A nanobody against a gammaproteobacterial thioredoxin family protein

The target was a thioredoxin family protein from Gammaproteobacteria, possibly a single domain of it. Its site combined one face of a helix with neighbouring strands and loops.

Target sequence: MKKIRIYVRRGCHLCERLLEELMPLVRDQMLLDVVDIESRSEWKEKFKTQIPVVEYEGKFVCRYKLDVSAIRRILANLGES

Starting nanobody (VHH): QVQLVESGGGLVQPGGSLRLSCAASGFTVSDYNMIWVRQAPGKGPEWIAYIFATGLTARDDSTKGRFTISRDNAKNTLYLQMTSLKPEDTALYYCAREGTSDDGRLYRGPGTQVTVSS

Co-folded model of the target and the binder:
Amino acid sequence: MKKIRIYVRRGCHLCERLLEELMPLVRDQMLLDVVDIESRSEWKEKFKTQIPVVEYEGKFVCRYKLDVSAIRRILANLGES
Amino acid sequence: QVQLVESGGGLVQPGGSLRLSCAASGFTVSDYNMIWVRQAPGKGPEWIAYIFATGLTARDDSTKGRFTISRDNAKNTLYLQMTSLKPEDTALYYCAREGTSDDGRLYRGPGTQVTVSS
């Protein structure tokens, strides 16, 4: 199953609201890879306070507010084997 | 051997409260995304809430404000606090561990029945 990565930090309410929007869109189709930027210095330097960030297959998707159209395009391409 | 065992269900009156527990063994709950799911007879599964390894949570709108997911890492246990229960909350409630890219298997418990009736 493909995964989608979300860069967050602990106590981030904006991150929680984005996750609440993303969850119903990807449920049963993708794994949510929620990672804490504080766990790696390179993530902390790269993102600083500019979170949440959504990434798919190493490529930027959106930040702060969910881009629903981008997520739906990703979902439309799933199932190709 | 991954195992999840739910408890705390039962019969309650409308407006009542329950706290469900999910005891996990064979893995550490704080390393995974954990989910509470409910399923009423004749209906598909309905997720209630996620708690992510980071401790962030995401809740379904239909139960937001009434149901709260939490965990106690020392006891390796997941909780669902339910308040203001309604007859439509009647369902089998179970917890699940979301699969990973290395092991896509969803692990769930047998569930605990919640029945809301006068």

Residues are numbered sequentially along each chain, not by an antibody scheme. All structures and outcomes here were computed, and none was measured.

At the start, the binder's CDR2 lay across target Glu16, Leu19, Glu20 and Met23 on the helix, and Val8, Leu32, Val34 and Asp36 on the strands. CDR1 and CDR3 reached target Leu32 and Leu31 respectively, while the framework met target Glu20 and Arg27.

Round 1 changed binder Thr54 to Val in CDR2, and the design was predicted to bind more tightly. Threonine had rested against target Val8, Val34 and Asp36. Valine lay along Val34, Val35 and Asp36, and its backbone hydrogen-bonded to target Arg10. Trading a hydroxyl for a methyl probably suited this largely nonpolar stretch of strand. The change was kept.

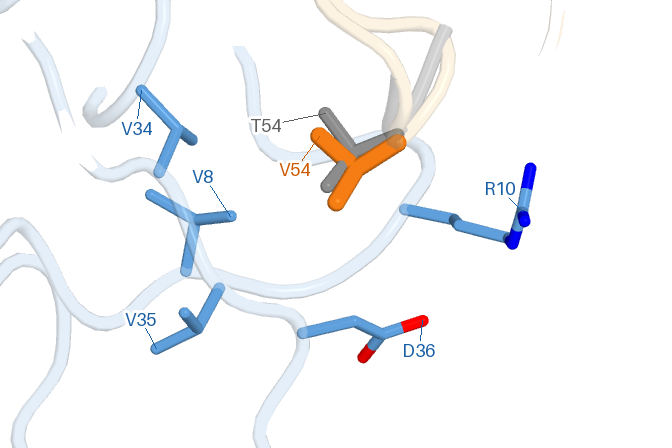
Binder Thr54 to Val beside target Arg10 and Val34 through Asp36, with the old side chain gray, the new one orange and target residues blue. Here and below, any dashes link polar atoms that lie close in one sampled model; the text follows the consensus of the predictions, so the two can differ.

Round 2 changed binder Tyr50 to Ile in CDR2 and Glu98 to Gln in CDR3, and the pair ranked higher. The positions kept their respective target partners, Met23 and Leu31, and binder Trp47 in the framework gained contact with Met23. A smaller residue at 50 may have let the tryptophan close in, and a neutral amide may sit more easily beside leucine, but neither change could be credited alone. Both were carried forward.

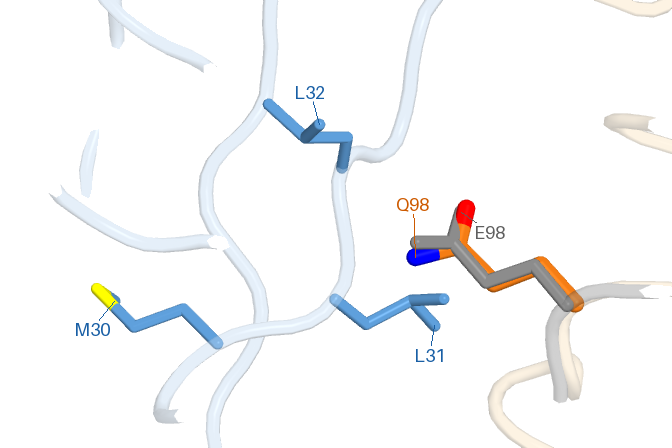
Binder Glu98 to Gln near target Met30, Leu31 and Leu32.

Round 3 changed binder Ile50 to Tyr and Ala58 to Pro, both in CDR2, and the modelled interaction became far weaker. Tyrosine met target Leu32 instead of Met23, while proline exchanged target Glu20 for Met23. The binder shifted, and the hydrogen bond from its Asn33 moved from the backbone of target Leu32 to that of Val34. This round alone could not divide the loss between the changes.

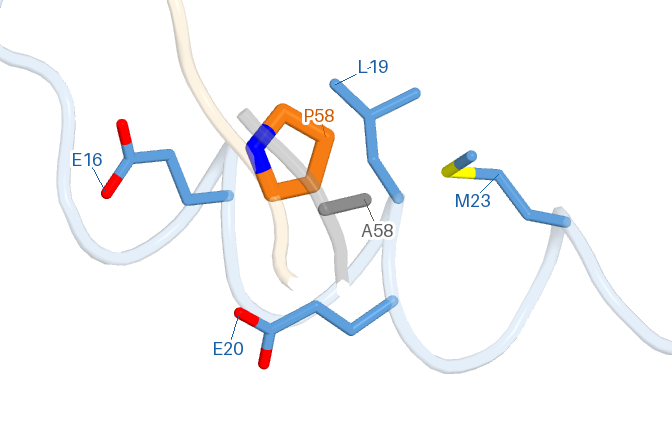
Binder Ala58 to Pro facing target Leu19, Glu20 and Met23.

Round 4 changed binder Ile50 to Tyr alone, which ranked lower than the best design so far. The ring touched target Met23 and Leu32, but binder Trp47 left Met23 and met target Asp28. This supported the idea that a compact residue at 50 lets Trp47 share the methionine.

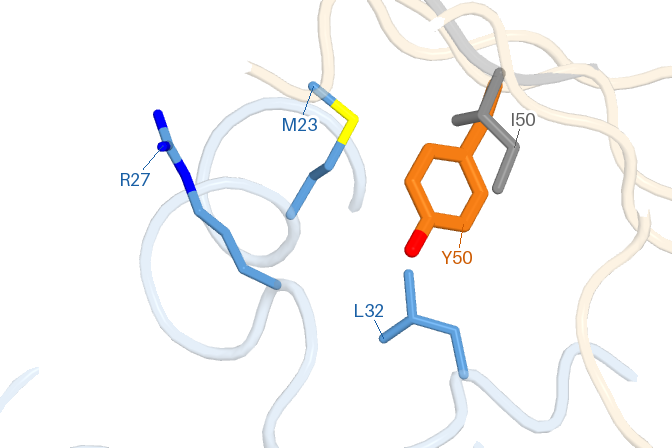
Binder Ile50 to Tyr among target Met23, Arg27 and Leu32.

Round 5 changed binder Ile50 to Val, and the predicted effect was about neutral. Valine preserved the contact with target Met23, suggesting that either branched aliphatic side chain could serve. Isoleucine stayed.

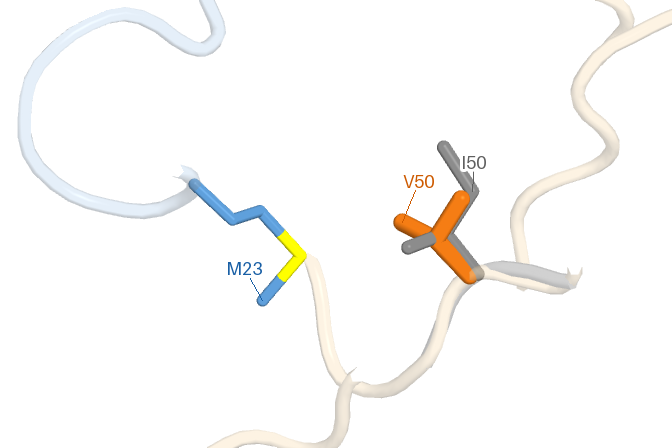
Binder Ile50 to Val next to target Met23.

Round 6 changed binder Ala58 to Gly, and the design was predicted to bind much more weakly. The alanine methyl had nestled against target Leu19 and Glu20, whereas glycine only grazed Glu20. Lost packing against the helix, perhaps with a looser backbone, was the likely cost.

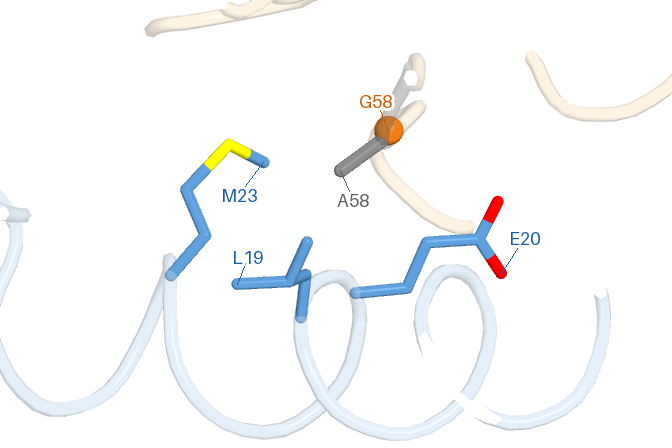
Binder Ala58 to Gly beside target Leu19, Glu20 and Met23.

Round 7 combined binder Val54 to Tyr with Ala58 to Pro and ranked far lower. Tyrosine traded target Val34 for Val8, and proline extended its contacts to target Glu16 and Met23. The binder settled differently, with its Ile50 off target Met23, its Phe52 off Leu32, and its Asn33 again bonded to the Val34 backbone. The new contacts apparently did not repay those disturbed.

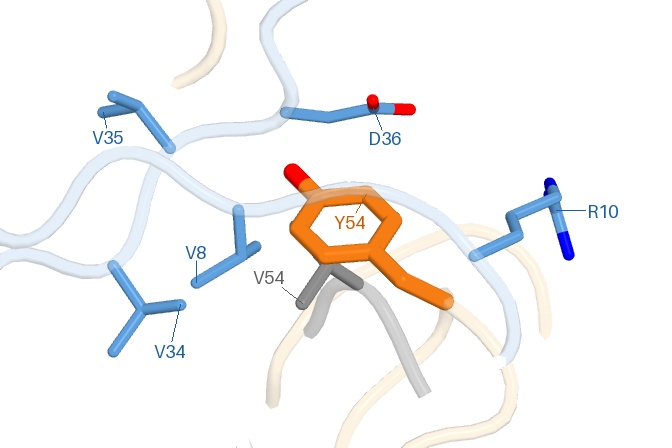
Binder Val54 to Tyr near target Val8, Val34, Val35 and Asp36.

Round 8 changed binder Asn33 to Tyr in CDR1, which was predicted to destabilize the complex greatly. Asparagine had hydrogen-bonded to the backbone of target Leu32, while tyrosine merely brushed Leu31 and Leu32. Binder Val54 also came away from target Val34 and Val35. A short amide can pair with an exposed strand backbone, a role the long ring seemed unable to fill.

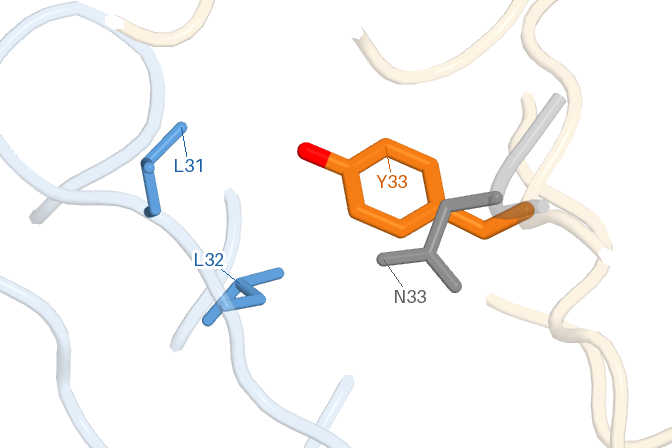
Binder Asn33 to Tyr alongside target Leu31 and Leu32.

Round 9 changed binder Ala58 to His, with a strongly negative predicted effect. The binder could not be placed reliably, so there were no new contacts to interpret. The space alanine had occupied against target Leu19 and Glu20 was plausibly too shallow for a ring.

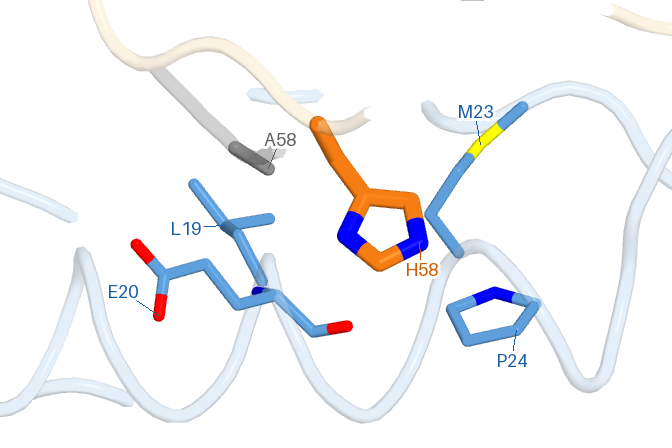
Binder Ala58 to His near target Leu19, Glu20, Met23 and Pro24.

Round 10 changed binder Val54 to Asn and Ala58 to Phe, and the design ranked far lower. Again no dependable arrangement emerged. Phenylalanine may have crowded the target helix, and asparagine may have been too polar for the strand valines, but their effects were not separated.

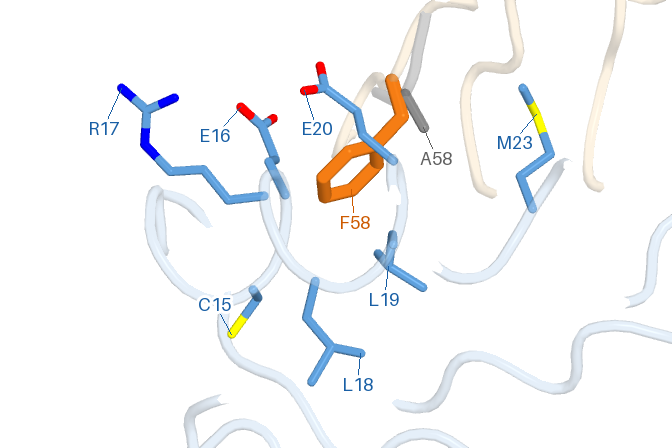
Binder Ala58 to Phe, overlaid on the earlier design's pose, near target Glu16, Leu19, Glu20 and Met23.

Round 11 changed binder Gly99 to Phe in CDR3, and the modelled interaction weakened. Glycine had lightly touched target Leu31, whereas phenylalanine reached Met1 at the target's terminus. These contacts did not explain the loss, though the loop may have depended on glycine's flexibility.

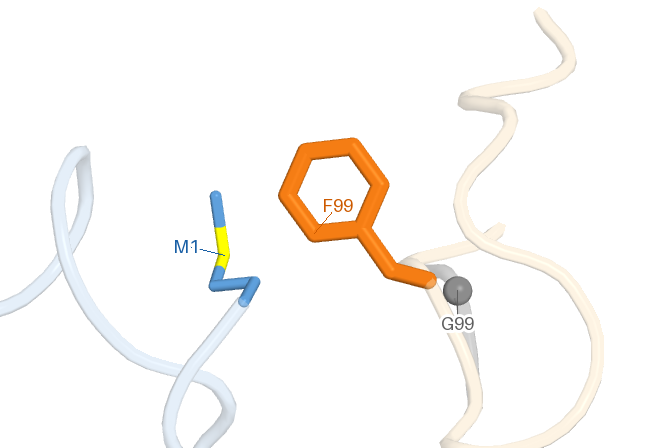
Binder Gly99 to Phe beside target Met1.

Round 12 changed binder Thr57 to His and Ala58 to Tyr in CDR2, and predicted binding was far weaker. The Thr57 backbone had hydrogen-bonded to target Glu16, but the variant's placement was too uncertain to compare. A ring at 58 was the likelier cause, given round 9, although the change at 57 was never tried alone.

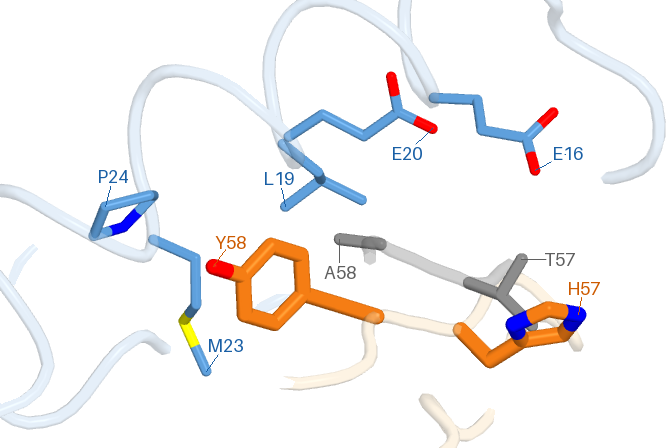
Binder Thr57 to His and Ala58 to Tyr near target Glu16, Leu19, Glu20 and Met23.

Round 13 changed binder Ala58 to Pro by itself, and the design ranked lower. Proline kept target Leu19 and Glu20 and added Met23. However, binder Asn33 and Phe52 both lost target Leu32, and binder Val54 lost Val34. Accommodating proline on the helix seemed to loosen the hold on the strand. The loss was smaller than in rounds 3 and 7, suggesting that each accompanying tyrosine had added its own cost.

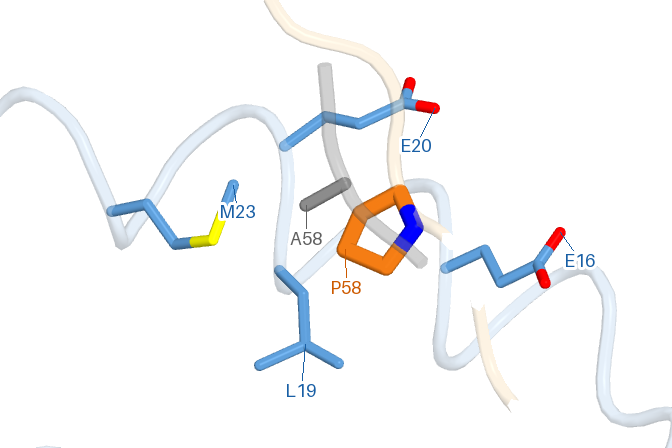
Binder Ala58 to Pro with target Glu16, Leu19, Glu20 and Met23.

Round 14 changed binder Leu56 to Tyr in CDR2, and the predicted effect was large and negative. Leucine had fitted among target Val8, Arg10, Glu16 and Leu19. Tyrosine made hydrogen bonds to the backbone of target Arg9 and Cys12, but binder Thr57 lost its bond to Glu16, Ala58 lost Leu19, and Trp47 lost Met23. The longer side chain probably gained its bonds by unseating other binder residues from the helix.

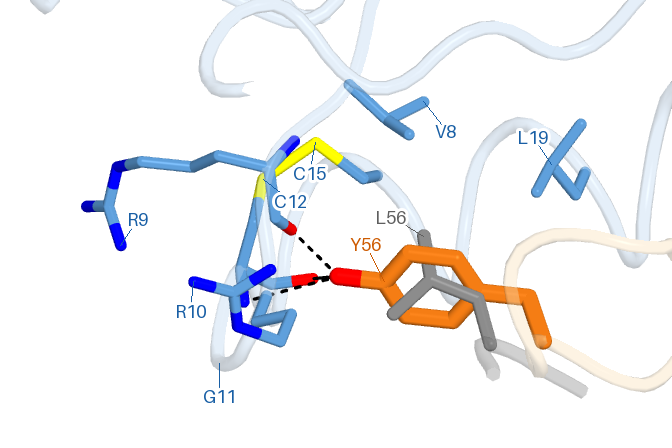
Binder Leu56 to Tyr among target Val8, Arg9, Cys12, Cys15 and Leu19.

Round 15 changed binder Phe52 to Ile in CDR2, and the design was predicted to bind far more weakly. Phenylalanine had bridged target Leu19 on the helix and Leu32 and Val34 on the strand. Isoleucine reached only Val34, and binder Val54 slipped off target Val34 and Val35. Hydrophobicity without the ring's reach appeared insufficient.

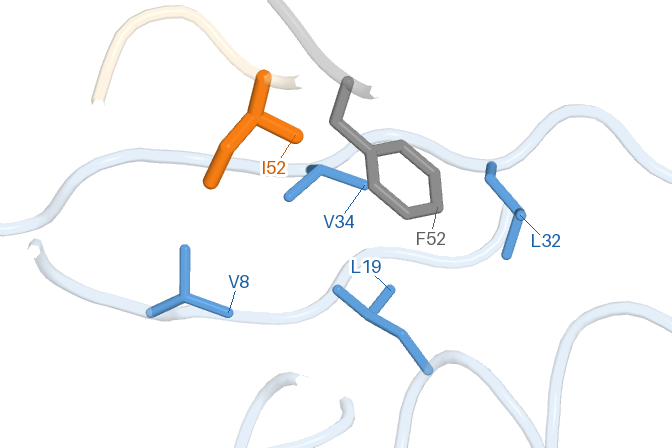
Binder Phe52 to Ile facing target Val8, Leu19, Leu32 and Val34.

Round 16 changed binder Leu56 to Phe, which was predicted to destabilize the complex. The ring retained leucine's partners and added target Arg9, and binder Asp60 formed a salt bridge with target Arg27. Yet the bond from binder Thr57 to target Glu16 disappeared, as it had with tyrosine, suggesting that aromatic bulk here displaced the adjacent backbone.

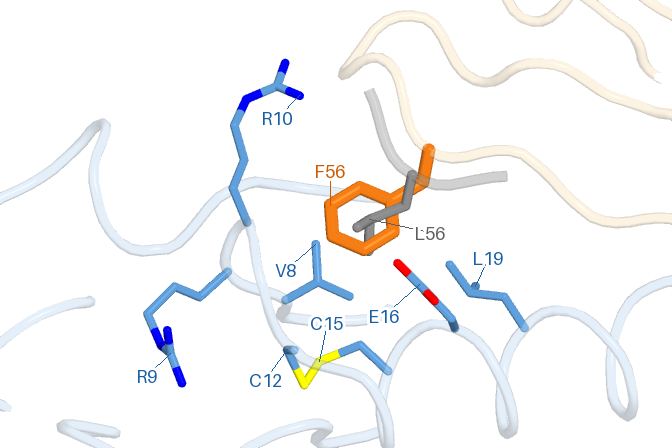
Binder Leu56 to Phe among target Val8, Arg9, Arg10, Glu16 and Leu19.

Round 17 changed binder Gln98 to Phe, and the design ranked lower. The side chain left target Leu31 for Arg27, while the backbone of binder Arg59 gained a hydrogen bond to target Glu20. Giving up the strand contact may have outweighed these gains.

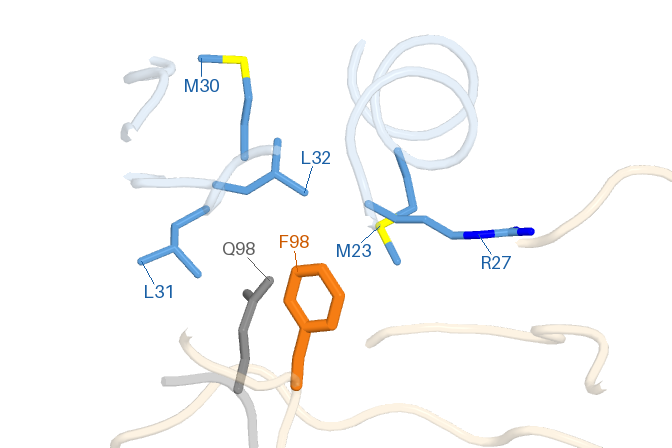
Binder Gln98 to Phe near target Arg27, Met30 and Leu31.

The best design overall came from round 2 and carried Tyr50 to Ile, Thr54 to Val and Glu98 to Gln. It ranked far higher than the start, and its interface was predicted with confidence.

Final sequence: QVQLVESGGGLVQPGGSLRLSCAASGFTVSDYNMIWVRQAPGKGPEWIAIIFAVGLTARDDSTKGRFTISRDNAKNTLYLQMTSLKPEDTALYYCARQGTSDDGRLYRGPGTQVTVSS

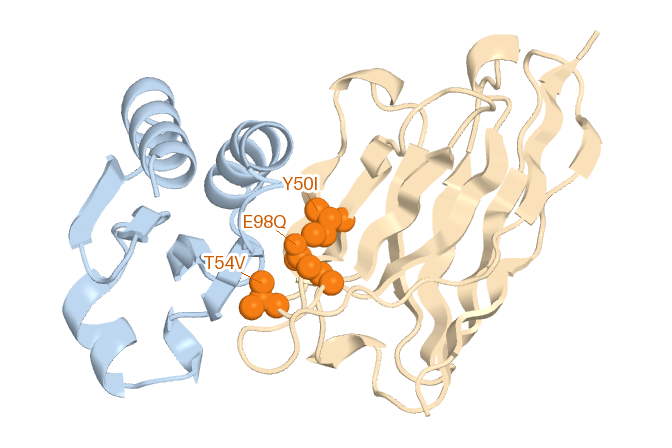
The whole final complex, with the target pale blue, the binder pale orange and side chains that differ from the start as orange spheres.

The predictions favored a closely fitted, mostly hydrophobic CDR2 spanning the target's helix and strands. On the binder, that meant an aromatic Phe52 bridging target Leu19, Leu32 and Val34, a compact Val54 along the strand, an aliphatic Leu56 between target Val8 and the helix, and just the methyl of Ala58 against target Leu19 and Glu20. Ile or Val at binder position 50 shared target Met23 with binder Trp47. Around this core, the favored design held hydrogen bonds from binder Asn33 to the target Leu32 backbone and from the binder Thr57 backbone to target Glu16, with binder Gln98 beside target Leu31.

The predictions disfavored aromatic rings at binder positions 33, 50, 56, 58, 98 and 99, glycine or proline at 58, and the shorter isoleucine at 52. Added contacts were generally a poor trade when they cost the existing backbone hydrogen bonds or core packing.